# Side-chain swaps in a minibinder designed against FlhC

FlhC, the target here, is a transcriptional regulator of flagellar genes from Burkholderia. The site addressed by the binder combines a helical face, bearing both hydrophobic and polar side chains, with neighbouring strands and loops.

Target sequence: MSDGPHGASVADDAQHILDAATLIRLGARPQMLEIELALPHERLVRLYREVRGVPPPKGLLPFSSDWYMTWAANVHASLFHNIYRFLRSNAGCSRLDALVKAYALYATRCDAACRAPLLDLTRAWMLIRFFDGGVLATARCVRCDAAFVIHRHDTRPNRVCVVCRPPARAGKGACRAKPASDAGGVSTPDPPEPGAVSGSTRCR

Starting binder, a helical protein of 74 residues: SDEEILKMADKIIEKAQKVPDSDFAENVIEKIMMLQIPGQGEEFWKKMLERMIEAIPDNPELKEFLEDLLKAVE

Backbone model:
Amino acid sequence: MSDGPHGASVADDAQHILDAATLIRLGARPQMLEIELALPHERLVRLYREVRGVPPPKGLLPFSSDWYMTWAANVHASLFHNIYRFLRSNAGCSRLDALVKAYALYATRCDAACRAPLLDLTRAWMLIRFFDGGVLATARCVRCDAAFVIHRHDTRPNRVCVVCRPPARAGKGACRAKPASDAGGVSTPDPPEPGAVSGSTRCR
Amino acid sequence: SDEEILKMADKIIEKAQKVPDSDFAENVIEKIMMLQIPGQGEEFWKKMLERMIEAIPDNPELKEFLEDLLKAVE
């Protein structure tokens, strides 16, 4: 009895299924699972039903890298990606392990700030793919030295992040930082606090 | 060395306090995320993060994040 063609590992297959179940609980789309885990679509649909009790969501993946340039999305994307990069670089986490851990840490910070996570898992994953594809990069803010997300083709010097230089409409319209998955990168960020995202006291 | 790790943790906290008109917890997190110290093992990061959890002022949300980050690097 063989282990399958060319040394395929039963343990690796089992790990991929466990990874898929974890990602499904976090809201992963089937397209993500097919790409990252190379599992057949039929298996993913079945697993999705077993784990969540509903069929997988339908619809296109978000394609626009411009979405991450809007104020609130840039803050959230930069935080998530900074955690992801930290885990990849300093903790030796694999790509998927870093994604899952970074997303959980990002979501914890959103809870501490009394804000819904503007990035869902799909947008966090697409962010990583935009970095891998050379579409997005990080720049360092000249005021606070934080890394934040930019388009890679943006070569302007002396950049200031959206936290240190909020949009001119800061203070107008709002504390409703709603996730706008259909915003296509044109929505302006709402949170008005220059330098403070109100993570400190809104949940008092 | 352990002394260098503790010094680095304290310096991050000091730098985070110097950022004007800003959230201390967000500054600490940003400073940690910017560290690029390749080749360090889990023990280095454990000591660094444990010192920071010990040394930050009374900030339960930041301590929770650091504790979760410590679990993530272990």
């Amino acid at each position: 009895m063989s282990d399958g063609p060319h040394g395929a590992s039963v343990a690796d297959d089992a790990q991929h299924i466990l990874d898929a179940a974890t990602l499904i609980r976090l809201g992963a789309r089937p397209q993500m699972l097919e790409i990252e885990l190379a599992l057949p679509h039929e298996r993913l649909v079945r697993l999705y039903r077993e784990v969540r009790g509903v069929p997988p969501p339908k619809g296109l993946l978000p394609f626009s890298s411009d979405w991450y340039m809007t104020w609130a999305a840039n803050v959230h994307a930069s935080l998530f990606h900074n955690i992801y990069r930290f885990l990849r670089s300093n903790a030796g986490c694999s790509r998927l392990d870093a994604l899952v851990k970074a997303y959980a840490l990002y979501a914890t910070r959103c809870d501490a700030a009394c804000r819904a996570p503007l990035l869902d898992l799909t947008r966090a994953w697409m962010l990583i793919r935009f970095f891998d594809g050379g579409v997005l990069a990080t720049a360092r803010c000249v005021r606070c030295d934080a890394a934040f997300v930019i388009h890679r083709h943006d070569t302007r010097p002396n950049r200031v992040c959206v936290v240190c230089r909020p949009p001119a409409r800061a203070g107008k319209g709002a504390c409703r930082a709603k996730p706008a998955s259909d915003a296509g990168g044109v929505s302006t960020p709402d949170p008005p606090e220059p330098g403070a995202v109100s993570g400190s006291t809104r949940c008092r | 060395s352990d002394e260098e790790i503790l010094k680095m943790a304290d310096k991050i906290i000091e730098k985070a306090q110097k950022v004007p008109d800003s959230d201390f917890a967000e500054n600490v997190i940003e400073k940690i995320m910017m560290l690029q110290i390749p080749g360090q093992g889990e023990e280095f990061w454990k000591k660094m993060l444990e010192r920071m959890i010990e040394a930050i002022p009374d900030n339960p949300e930041l301590k929770e994040f650091l504790e979760d980050l410590l679990k993530a690097v272990e």

All structures and effects described here come from computation, and none has been measured in the laboratory. Each step makes one swap in the current lead, the best design so far, and is judged against it.

## Step 1: W45Y

W45, in the binder's third helix, rests against target F86 and N90 and hydrogen-bonds to the N90 backbone. With tyrosine in its place, predicted affinity is about the same, and the swap is not kept.

Y45 touches the same residues and also hydrogen-bonds to N90. The pose shifts, bringing binder E42 against target A91 and breaking the backbone hydrogen bond from binder I37 to N90. Either aromatic ring, with its polar group, seems able to serve here.

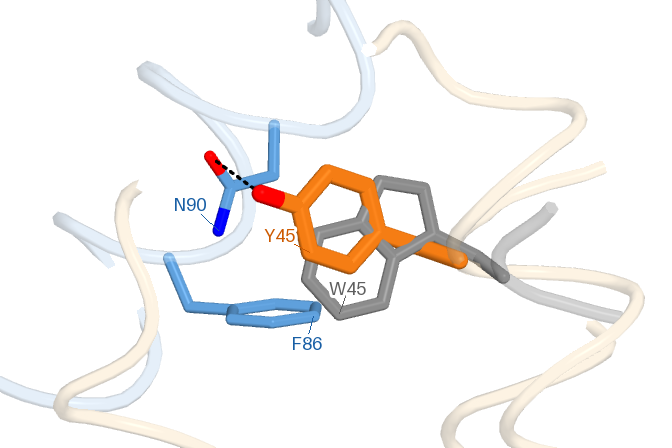
W45Y beside target F86 and N90, with the old side chain in gray, the new one in orange and target residues in blue. These views use one predicted model apiece and draw its polar contacts as dashes; the text goes by what most predictions agree on, which may be fewer bonds.

## Step 2: E42K

Binder E42, also in helix 3, has no stable contact with the target. Replacing it with lysine gives higher predicted affinity, and this design becomes the current lead.

K42 only grazes target A91. So light a contact explains little, although the charge reversal may contribute.

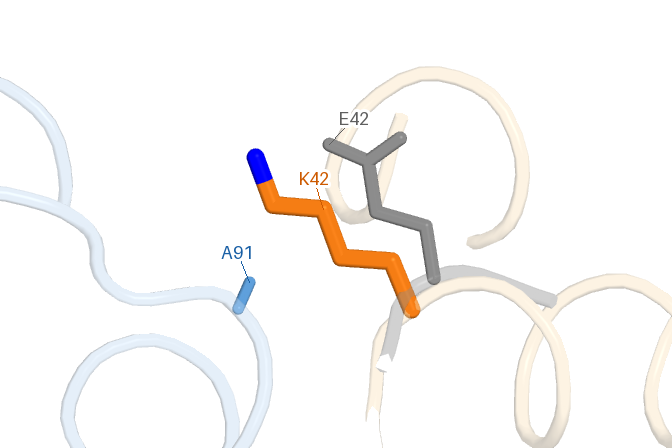
E42K with target A91.

## Step 3: E26L

In the binder's second helix, E26 forms a salt bridge with target R109. Predicted affinity is lower with leucine, so glutamate stays.

L26 just brushes R109, the pose shifts, and binder M34 leaves target R140. A branched, wholly apolar side chain may be ill suited to this charged neighbourhood.

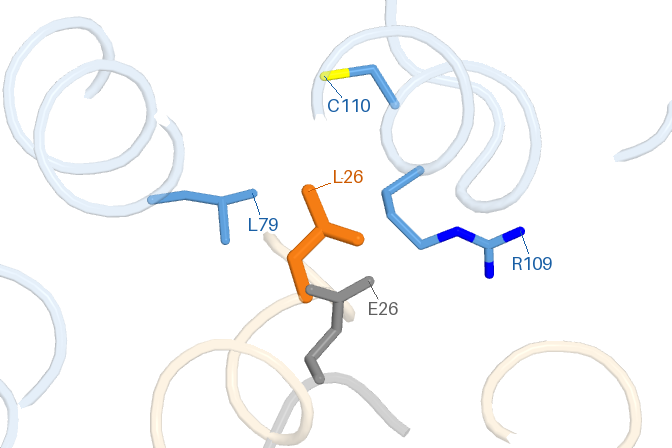
E26L with target L79, R109 and C110, the old binder overlaid on the new pose.

## Step 4: D23M

Binder D23, in helix 2, lies against S200 near the target's C-terminus and hydrogen-bonds to its backbone. The swap to methionine raises predicted affinity and is carried forward.

M23 has no persistent partner on the target, so the contacts do not account for the gain. The bond to S200 is evidently dispensable in the model.

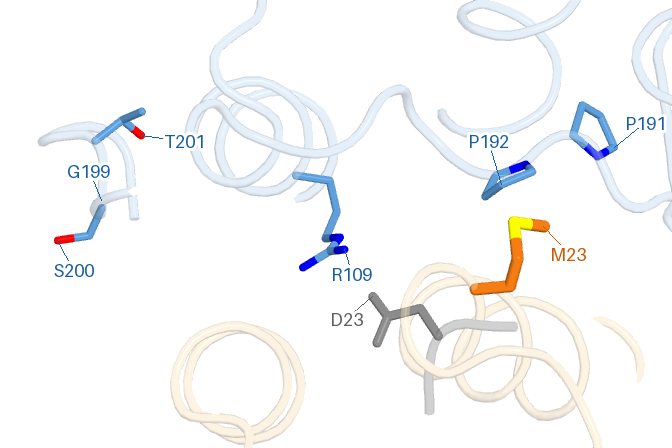
D23M with target R109, P191, P192, G199, S200 and T201.

## Step 5: I29A

I29, further along binder helix 2, packs against target R109. Shortening it to alanine lowers predicted affinity, and the current lead stands.

A29 makes no lasting contact, and the binder adopts a different pose. Isoleucine probably helps to seat the helix by covering the aliphatic part of the arginine, which a methyl group cannot reach.

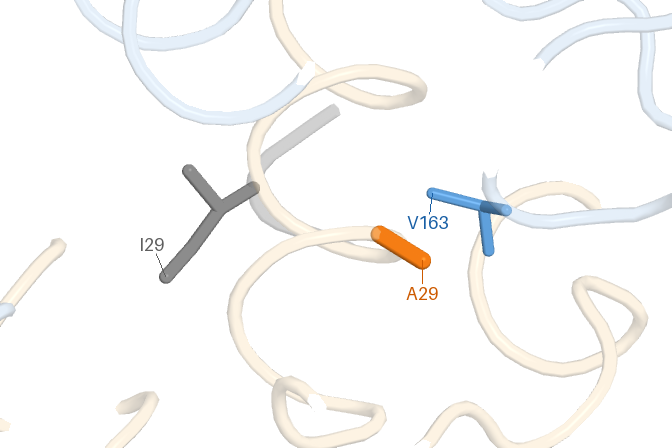
I29A with target V163, the old binder overlaid on the new pose.

## Step 6: F65L

From the binder's fourth helix, F65 contacts target I83, L105 and R109. Predicted affinity is far lower with leucine, and the swap is discarded.

The complex can no longer be modelled with confidence, so no new contacts can be assigned. Hydrophobicity alone seems insufficient: spanning these residues may require a broad, flat ring.

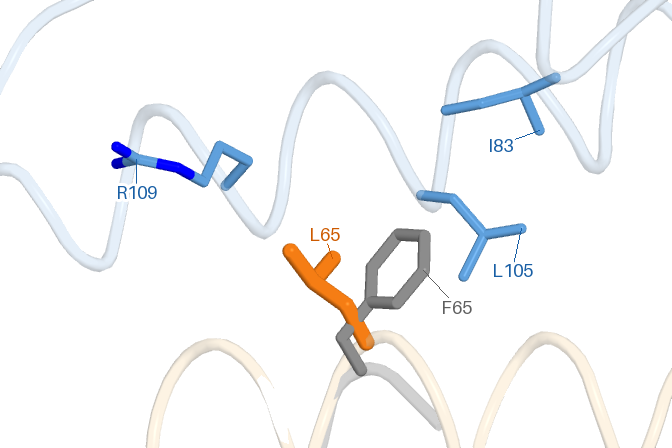
F65L with target I83, L105 and R109.

## Step 7: E30D

Binder E30, in helix 2, sits against target A146 and hydrogen-bonds to its backbone. Aspartate leaves predicted affinity essentially unchanged, and E30 is retained.

D30 keeps the charge but scarcely reaches A146. This suggests that neither the hydrogen bond nor the close packing contributes much.

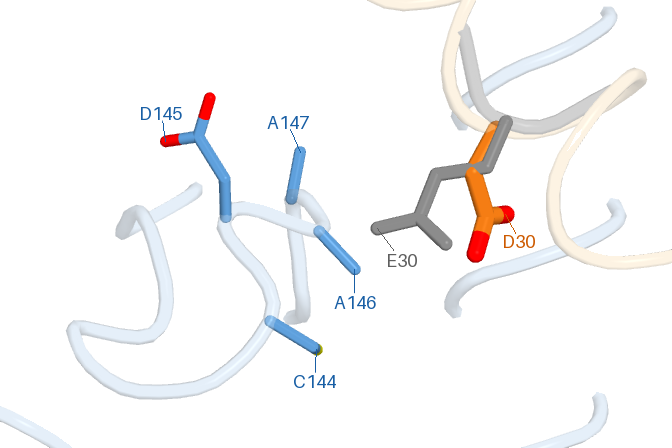
E30D with target C144, D145, A146 and A147.

## Step 8: D2P

D2, at the start of the binder's first helix, makes no regular contact with the target. When it becomes proline, predicted affinity is far lower, and the current lead is unchanged.

P2 makes none either, yet the pose shifts, separating binder I32 from target F86 and binder L69 from target L105. Those losses may underlie the drop, but the contacts do not reveal how a swap away from the interface causes them.

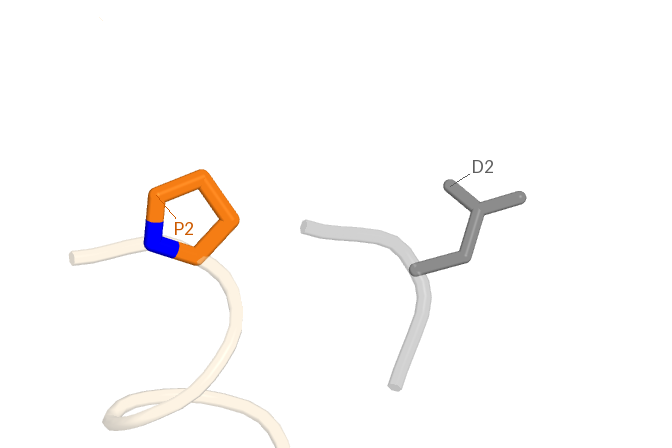
D2P, the old binder overlaid on the new pose, with no target residue near enough to draw.

## Step 9: M33F

M33, in binder helix 2, nestles against target N82, I83 and F86. Phenylalanine gives far lower predicted affinity and is not adopted.

The binder takes up a different pose, in which F33 touches only F86. A rigid ring probably cannot follow a surface to which the slender, flexible methionine can adapt.

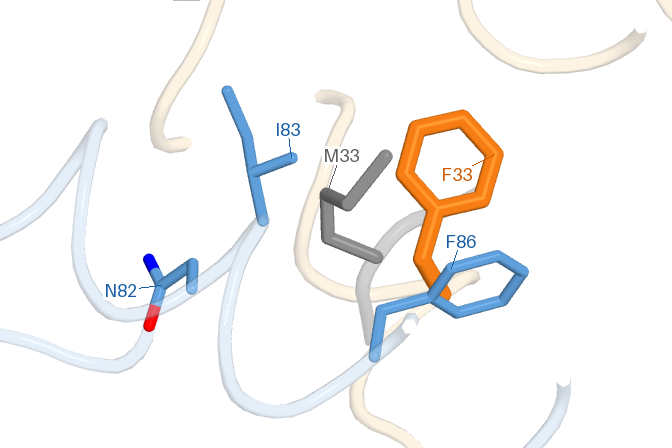
M33F with target N82, I83 and F86.

## Step 10: M33Y

The same binder methionine, with its contacts to target N82, I83 and F86, is now swapped for tyrosine. Predicted affinity is far lower, so M33 remains.

Y33 lies on target R85 and hydrogen-bonds to the backbone of R85 and F86. In the shifted pose, binder I29 moves from target R109 to N82 and I83, and binder E26 meets target L79. Binder M34 and E61 lose target A147 and A112, respectively. The ring again appears not to fit, and new hydrogen bonds do not make up for the displaced packing.

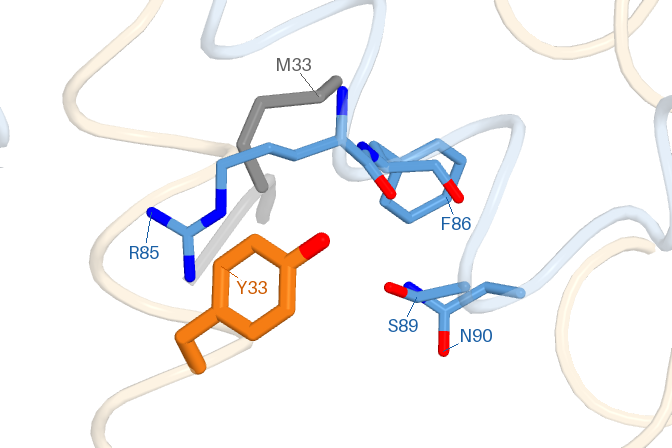
M33Y with target R85, F86, S89 and N90, the old binder overlaid on the new pose.

## Step 11: S22H

Binder S22, in helix 2, has no consistent target partner. With histidine, predicted affinity stays about level, and the swap is not taken up.

H22 finds no partner either, which fits a position lying outside the working interface.

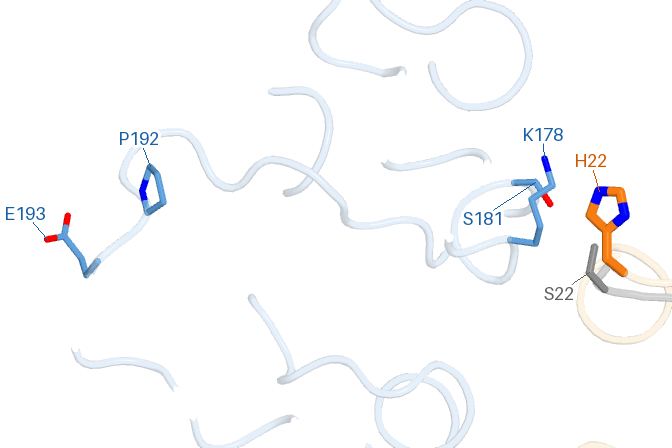
S22H with target K178, S181, P192 and E193.

## Step 12: K42V

In the current lead, K42 of binder helix 3 packs against target A91. Valine lowers predicted affinity, and lysine is kept.

V42 still packs against A91, although the pose shifts, so that contact alone does not explain the preference. Lysine has now outperformed both glutamate and valine, which points to its positive charge or its reach.

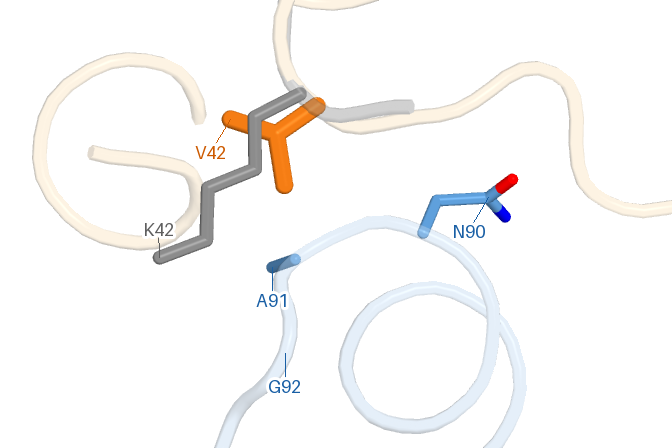
K42V with target N90, A91 and G92.

## Step 13: E26R

Binder E26, the salt-bridge partner of target R109 in helix 2, is exchanged for arginine. Predicted affinity is higher, and the variant becomes the current lead.

R26 gives up the salt bridge and packs against V163 in a target loop. Its long side chain may provide a more useful contact while keeping a polar tip, a combination that leucine lacks. The ion pair is therefore not required in the model.

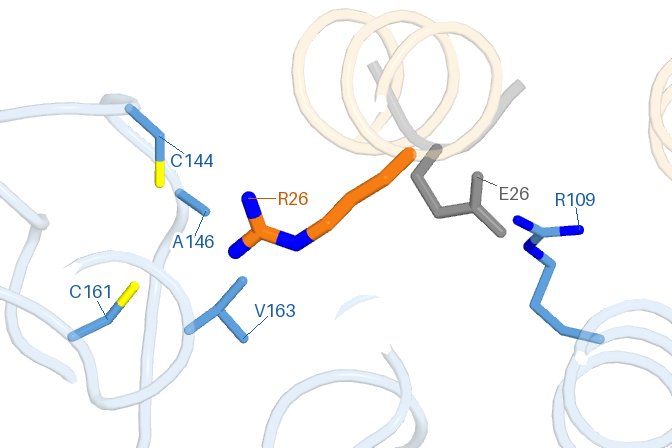
E26R with target R109, C144, A146, C161 and V163.

## Step 14: W45Y

The helix 3 swap of step 1 recurs in a binder now carrying M23, R26 and K42, where W45 contacts target F86 and N90 and hydrogen-bonds to the latter. Predicted affinity hardly differs, and tryptophan stays.

Y45 preserves these interactions, while new hydrogen bonds join binder E30 to target N82 and the binder L35 backbone to N90. They bring no clear benefit, and the two rings again look interchangeable.

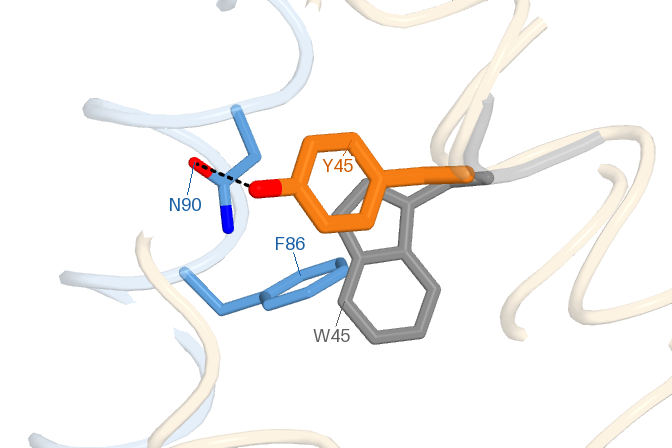
W45Y with target F86 and N90.

## Step 15: M23T

M23, in binder helix 2, now lightly touches target V163. With threonine, predicted affinity is lower, and the swap is dropped.

T23 has no stable contact, and the pose shifts. Binder M34 loses target A146, while binder E61 trades its packing on target A112 for a salt bridge with R109. Methionine's advantage over both aspartate and threonine may reflect its length or its greater helix propensity.

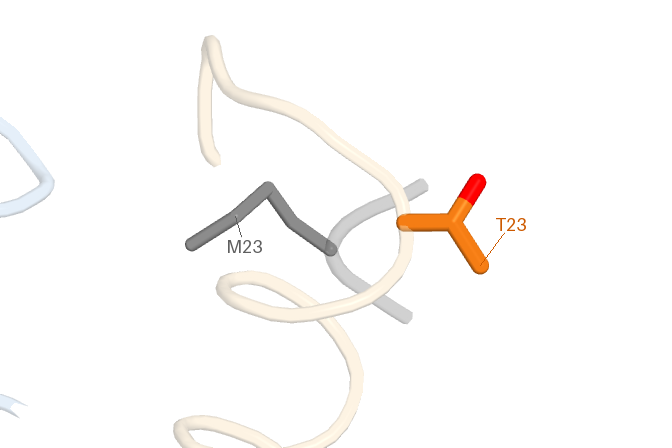
M23T, the old binder overlaid on the new pose, with no target residue near enough to draw.

## Step 16: E30Q

In the current lead, E30 of binder helix 2 rests against target A146. Changing it to glutamine lowers predicted affinity, so glutamate is retained.

Q30 keeps that contact, but binder M34 loses its own with A146. Since aspartate is tolerated in the earlier background, negative charge may matter more here than length, although the contacts show no charged partner.

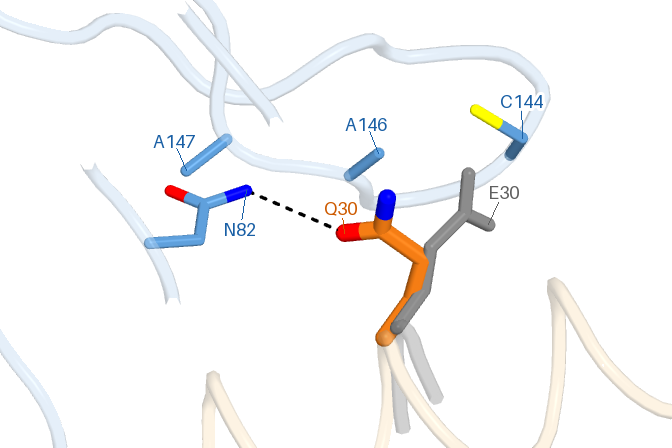
E30Q with target N82, C144, A146 and A147.

## The final design and the preferences of the site

The best design is that of step 13, combining E42K, D23M and E26R. Its predicted affinity is far higher than that of the starting binder, and its interface is modelled with confidence.

Final sequence: SDEEILKMADKIIEKAQKVPDSMFARNVIEKIMMLQIPGQGKEFWKKMLERMIEAIPDNPELKEFLEDLLKAVE

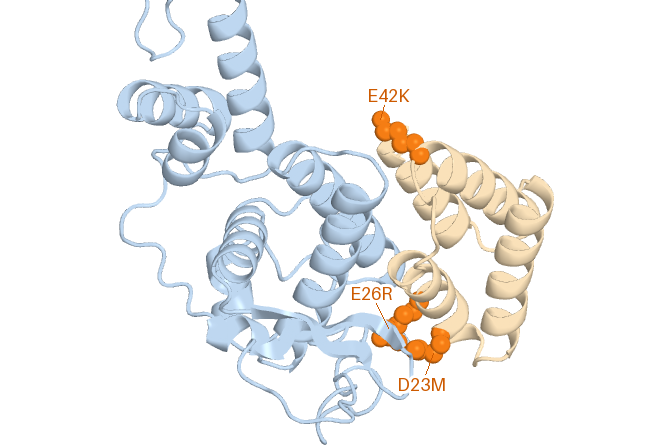
The final complex, with the target in pale blue, the binder in pale orange and side chains that differ from the start as orange spheres.

The predictions favor a hydrophobic core closely fitted to target I83, F86, L105 and the stem of R109. On the binder, this means flexible methionine at 33, a phenylalanine ring at 65 and isoleucine's bulk at 29. Either tryptophan or tyrosine at 45 can cover target F86 and hydrogen-bond to N90. Binder I32, M34, L69 and V73 add packing, but remain untested by swaps.

Around this core, the predictions favor long side chains on the binder: arginine at 26 against target V163, lysine at 42 beside target A91, and methionine at 23. Binder position 30 appears to prefer an acidic residue.

The predictions disfavor aromatic rings at 33, smaller side chains at 29 and 65, leucine at 26, threonine at 23, valine at 42, glutamine at 30 and proline at 2. In these models, an added hydrogen bond or salt bridge does not compensate for disturbed packing.